Target, a MarR family transcriptional regulator from Latilactobacillus: MMNSIAQSTDKLELINFYHEMAQISANISQVLNEDGVTIEQIRILQTLKRYKGINNSKIAQVLKTSTAASSNKLRKLEDQGYISKQYGKQDDRRIVDIAVSPAGESIYRRFEQACGTYIKSITESDKKISMPELMQLFEMTNRLARSIRTTEIE

Starting design, an 81-residue minibinder: SKKEIKKQIKKIQKDIKRLQKKLKKEGNSKFDKVLDAVEEVQKSAKDVIKAIDKDSDSMYFKLFILAQDLIEFLIEIMPVL

The site was largely helical. Binder helix 3 lay along a hydrophobic surface that included target Leu14, Met21 and Leu137. Helix 1 ran past target Phe138, Arg146 and Arg149, and helix 2 faced target Arg50 and Tyr51. All structures and outcomes were computed rather than measured, and real binding may differ. Residues below belong to the binder unless assigned to the target.

With p.Met78Phe, the binder was predicted to hold the target more tightly. Met78, in helix 3, had rested against target Asp10, Lys11 and Leu14. The phenyl ring kept these contacts and reached target Leu144, probably filling the space more completely. This mutant became the working design.

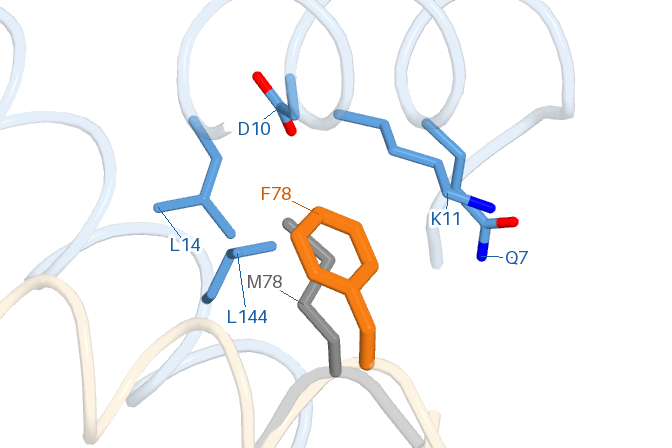
The p.Met78Phe swap, with the old side chain in gray, the new one in orange, and target Asp10, Lys11, Leu14 and Leu144 in blue. Each close-up shows one of several predicted models, with close polar atoms joined by dashes; some don't hold up in repeat predictions, and the text doesn't count them.

Following p.Ile12Trp, p.Ile16Leu and p.Glu26Ser in helix 1, modelled binding was worse than in the working design. Trp12 retained target Phe138 and added target Asn142, residue 16 remained peripheral, and Ser26 only grazed target Ile153, against which glutamate had packed. Crowding by the indole or the lost packing could have been responsible. The swaps were dropped.

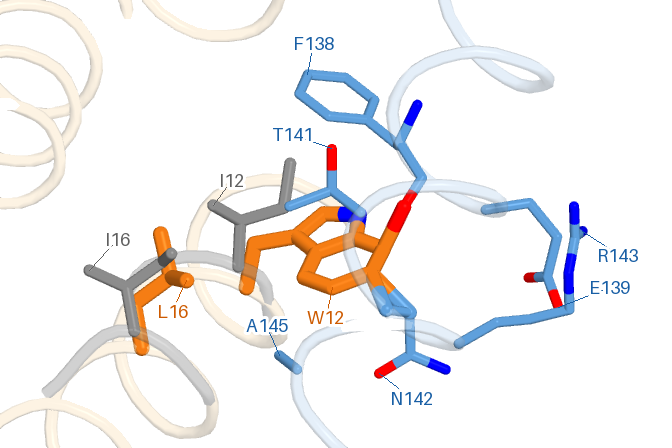
The p.Ile12Trp and p.Ile16Leu swaps with target Phe138, Thr141, Asn142 and Ala145.

The pair p.Gln8Arg and p.Lys43Phe improved predicted binding. Residue 8 still lay against target Met135 and Phe138, and residue 43 against target Arg50 and Tyr51. Phenylalanine removed a positive charge beside that arginine, while Arg8 may have suited nearby target Glu139, though neither effect was isolated. Elsewhere, Glu26 gained a hydrogen bond to the backbone of target Thr151. Both swaps were carried forward.

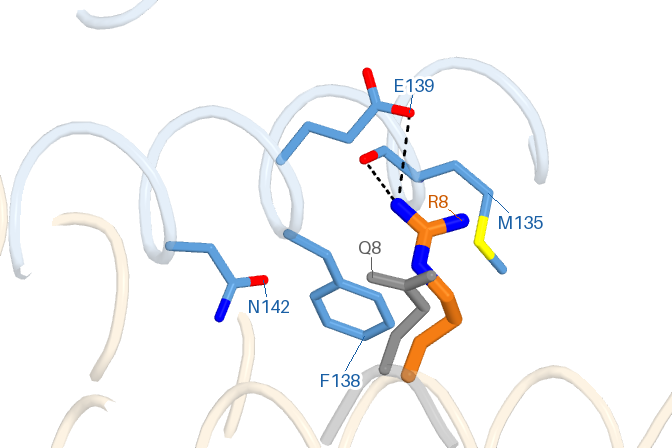
The p.Gln8Arg swap with target Met135, Phe138 and Glu139.

For the mutant combining p.Ile16Leu, p.Gln68Glu and p.Leu74Ala, the modelled interface bound about as before. Glu68 traded contact with target Met21 and a hydrogen bond to target Ser25 for a salt bridge to target Arg43. Ala74 kept target Leu14 but no longer reached target Met140 or Leu144. That packing was apparently either dispensable or offset by the other swaps. The working design was unchanged.

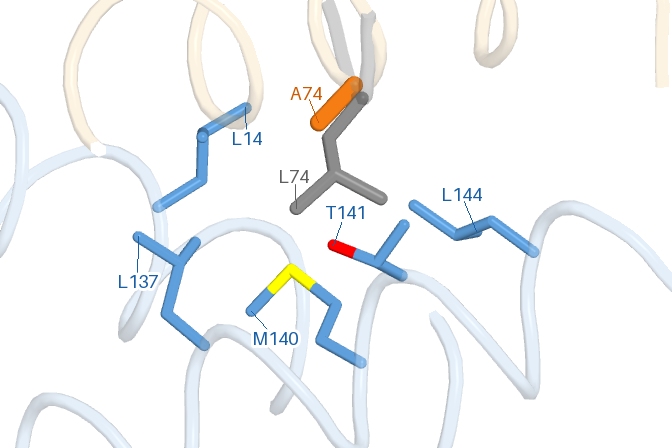
The p.Leu74Ala swap with target Leu14, Met140 and Leu144.

With p.Glu40Phe and p.Leu63Met, predicted affinity went down. Phe40 touched target Tyr51 and Val62 but gave up glutamate's salt bridge to target Arg50 and hydrogen bond to target Tyr51. Met63 sat more closely against target Leu134. The lost polar bonds seemed the likelier cause, and neither swap was kept.

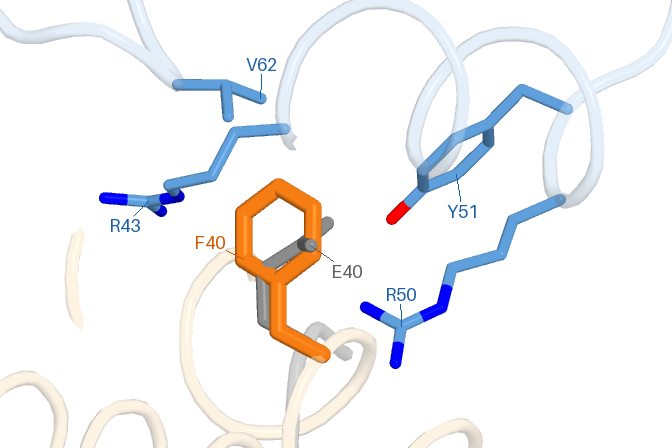
The p.Glu40Phe swap with target Arg50, Tyr51 and Val62.

Once p.Ile71Trp and p.Phe78Lys were introduced, the binder was predicted to hold far more loosely. Ile71 had nestled among target Leu14, Phe17, Tyr18, Met21 and Leu137, whereas tryptophan, presumably too bulky, retained only target Leu14 and Tyr18. Lys78 kept none of the ring's contacts. Two hydrophobic positions were thus disrupted together, and the mutant was discarded.

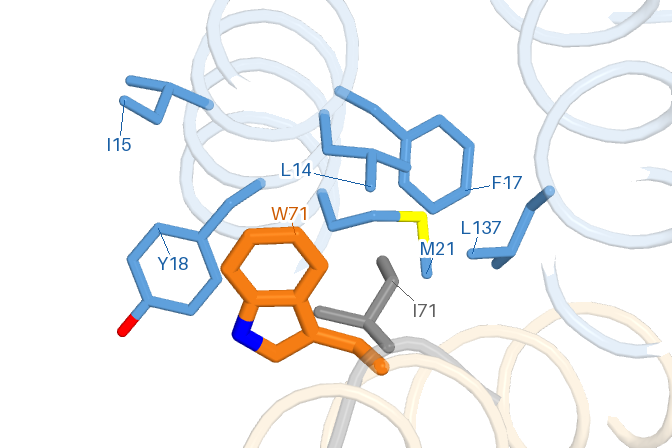
The p.Ile71Trp swap with target Leu14, Phe17, Tyr18, Met21 and Leu137.

Following p.Lys22Asn and p.Tyr60Glu, the target was expected to be bound about as well as by the working design. Residue 22 shifted from target Glu154 to target Thr150. Glu60 lost tyrosine's contact with target Ile119 but formed a salt bridge to target Lys120, perhaps an even exchange. The swaps were not adopted.

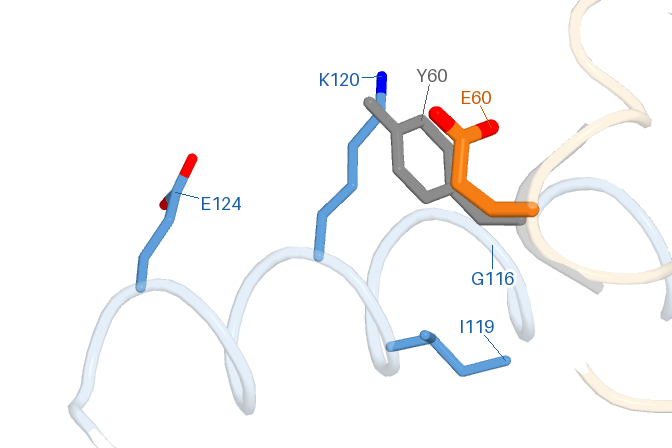
The p.Tyr60Glu swap with target Gly116, Ile119 and Lys120.

The pair p.Ile71Arg and p.Leu74Ser severely impaired predicted binding. Arg71 contacted only target Tyr18, and Ser74 scarcely reached the target. Charged and polar groups probably fitted this nonpolar surface poorly. The earlier tolerance of Ala74 suggested that position 71 mattered more, although serine's polarity could have added a cost. Both swaps were rejected.

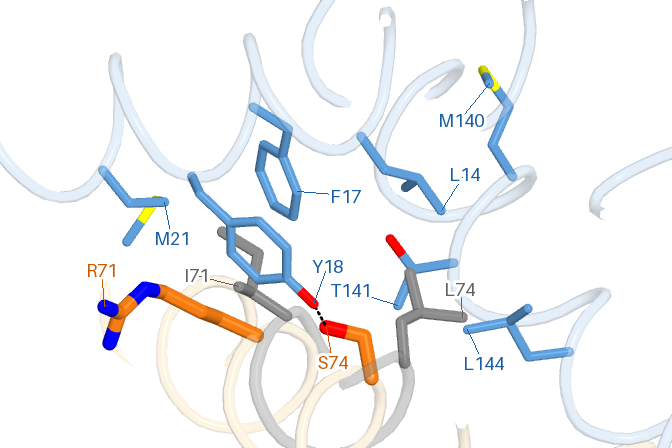
The p.Ile71Arg and p.Leu74Ser swaps with target Leu14, Tyr18, Met21 and Leu144.

For the mutant carrying p.Glu26Arg, p.Ser44Gln and p.Phe78Met, the computed interface bound worse. Arg26 lost the hydrogen bonds to target Thr151, Gln44 added one to target Gln46, and Met78 fell short of target Gln7. Since phenylalanine had outperformed methionine as a single swap, the reversion probably contributed. The working design was retained.

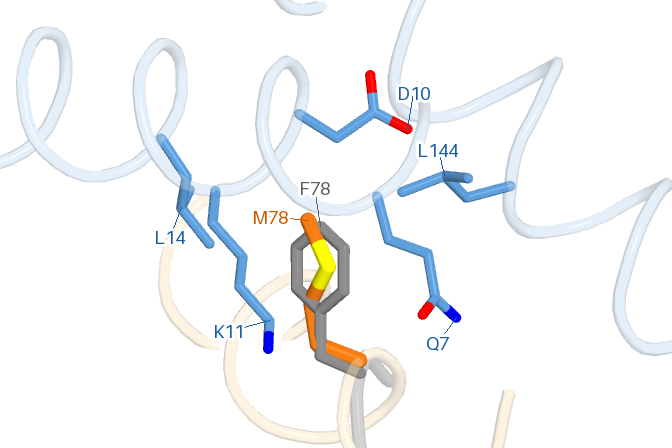
The p.Phe78Met swap with target Gln7, Leu14 and Leu144.

With p.Ile12Trp and p.Leu81Phe, predicted affinity fell sharply. Trp12 lost contact with target Phe138, as did Arg8. At the binder's terminus, residue 81 moved from target Ser147 to target Ile5, Ile148 and Ile153. Both mutants with Trp12 had now fared worse, suggesting limited room there, but a cost from Phe81 could not be excluded. Neither swap was kept.

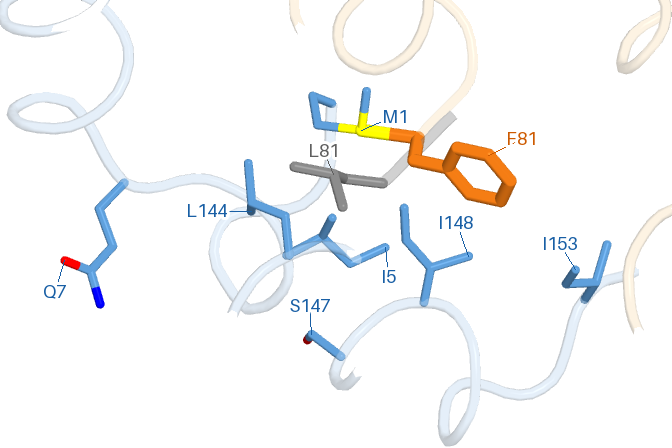
The p.Leu81Phe swap with target Ile5, Ser147, Ile148 and Ile153.

With p.Lys22Arg and p.Asp36Thr in place, the binder was predicted to hold much as before. Arg22 left target Glu154 to hydrogen-bond with the backbone of target Ile148. Thr36 preserved the hydrogen bond to target Gln61 and touched target Val62. Both positions appeared to accept alternative polar residues, and the working design stood.

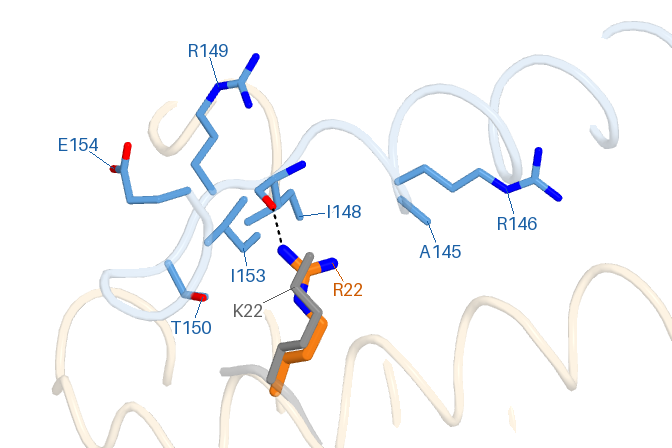
The p.Lys22Arg swap with target Ile148, Arg149 and Glu154.

Following p.Glu40Gln, modelled binding roughly matched that of the working design. The amide replaced the salt bridge to target Arg50 with a hydrogen bond and maintained the contacts with target Tyr51 and Val62. Set beside the Phe40 mutant, this suggested that hydrogen bonding mattered more here than charge. The swap was not carried forward.

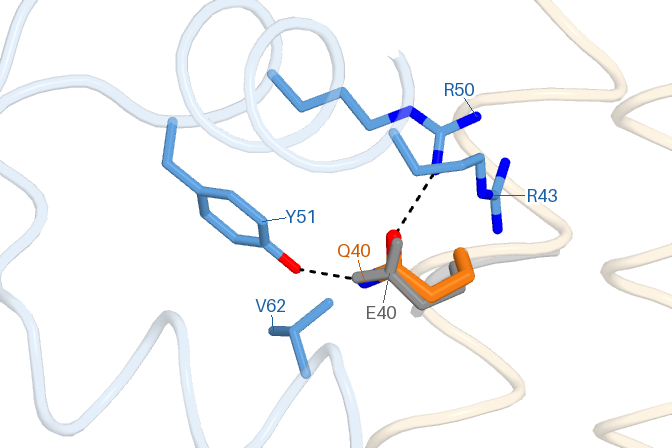
The p.Glu40Gln swap with target Arg50, Tyr51 and Val62.

Together, p.Arg8Glu, p.Arg18Lys and p.Phe78Met greatly weakened predicted binding. Met78 retained only target Asp10 and Leu14, and Lys18 lay near the like charge of target Arg149. Glu8 packed as arginine had, but may have been repelled by target Glu139. Several penalties plausibly accumulated, and the mutant was set aside.

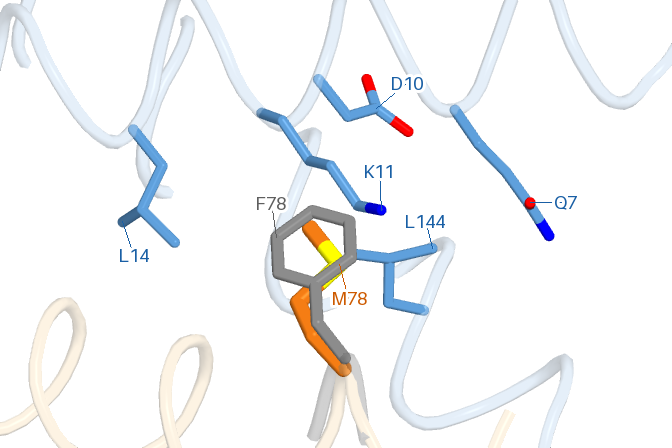
The p.Phe78Met swap with target Asp10, Lys11, Leu14 and Leu144.

For the mutant with p.Glu26Ile, p.Glu40Gln and p.Phe78Met, the modelled interface bound less well. Ile26 lost the hydrogen bonds to target Thr151 and only brushed target Ile153, while Met78 lost target Gln7 and Leu144. Gln40 had been neutral alone, which pointed to the reversion at 78, possibly along with position 26. None of the swaps was retained.

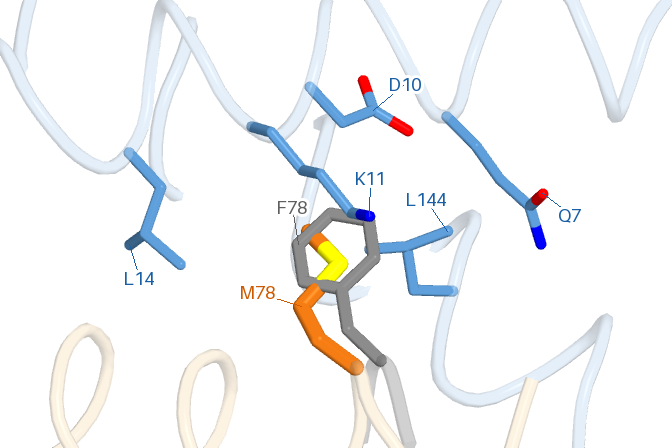
The p.Phe78Met swap with target Gln7, Lys11, Leu14 and Leu144.

With p.Lys2Ser, p.Asp15Glu and p.Glu26Ile, predicted affinity went up. The longer Glu15 gave up a hydrogen bond to target Asn142, but kept the salt bridge to target Arg146, bonded to that residue's backbone and added a salt bridge to target Arg149. Ile26 exchanged its bonds to target Thr151 for packing against target Ile153, so those bonds were apparently not essential. Residue 2 made no lasting contact in either form. Glu15 offered a plausible explanation, though it was not tested alone. All three swaps were adopted.

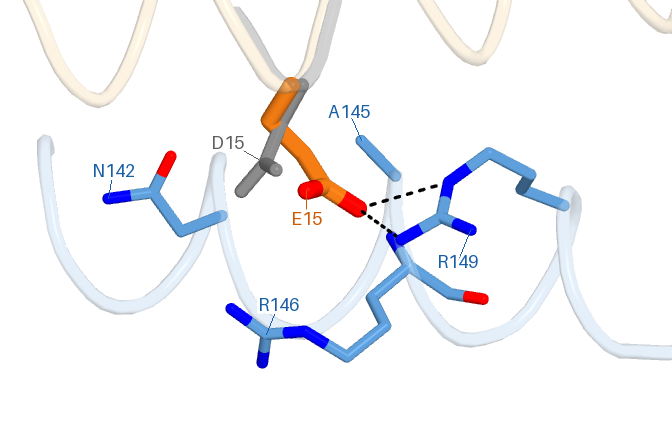
The p.Asp15Glu swap with target Asn142, Arg146 and Arg149.

Once p.Leu70His was introduced in helix 3, the binder was predicted to grip the target far more weakly. Histidine touched target Leu137, Phe138 and Thr141 just as leucine had, so its own contacts did not explain the loss. Elsewhere, Arg8 and Ile9 parted from target Phe138, and Phe73 from target Ala145. The polar ring probably suited this largely nonpolar patch poorly and disturbed the packing around it. The swap was rejected.

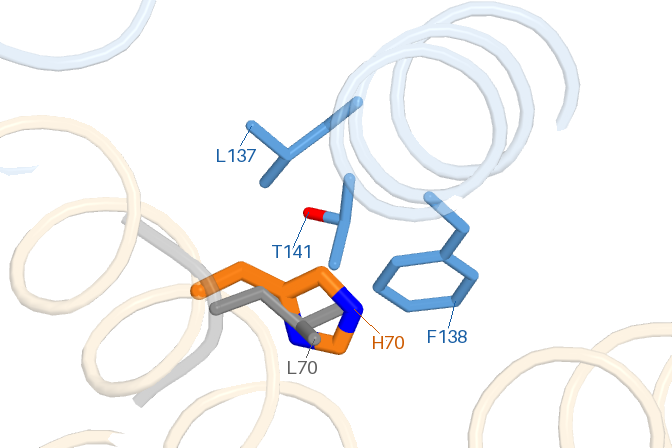
The p.Leu70His swap with target Leu137, Phe138 and Thr141.

The best design overall carried p.Lys2Ser, p.Gln8Arg, p.Asp15Glu, p.Glu26Ile, p.Lys43Phe and p.Met78Phe. It was predicted to bind far better than the starting design, with a confidently modelled interface.

Final design: SSKEIKKRIKKIQKEIKRLQKKLKKIGNSKFDKVLDAVEEVQFSAKDVIKAIDKDSDSMYFKLFILAQDLIEFLIEIFPVL

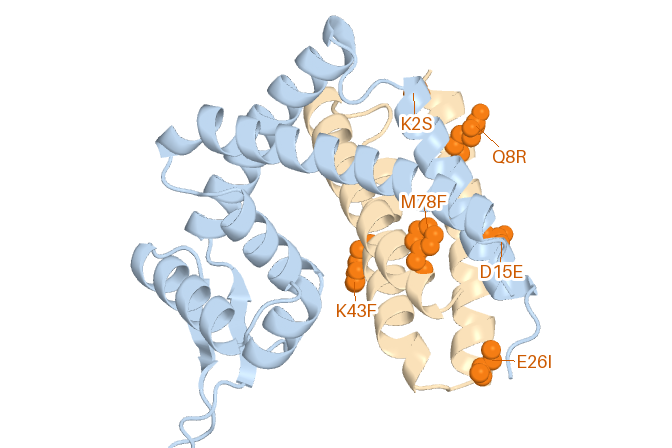
The final complex, with the target in pale blue, the binder in pale orange and side chains that differ from the start as orange spheres.

Overall, the predictions favored a closely fitted hydrophobic face on helix 3, with aliphatic Leu70 and Ile71 and aromatic Phe78 covering target Leu14, Met21, Leu137, Phe138 and Leu144. Phe64 also packed extensively but was never varied. Around this core, they favored a hydrogen-bonding residue at 40 for target Arg50 and Tyr51. Glu15 facing target Arg146 and Arg149, Arg8 near target Glu139, and nonpolar Ile26 and Phe43 were supported only in combinations. The predictions disfavored histidine at 70 and, judging from combined swaps, bulky or charged residues at 71, lysine at 78, tryptophan at 12 and phenylalanine at 40.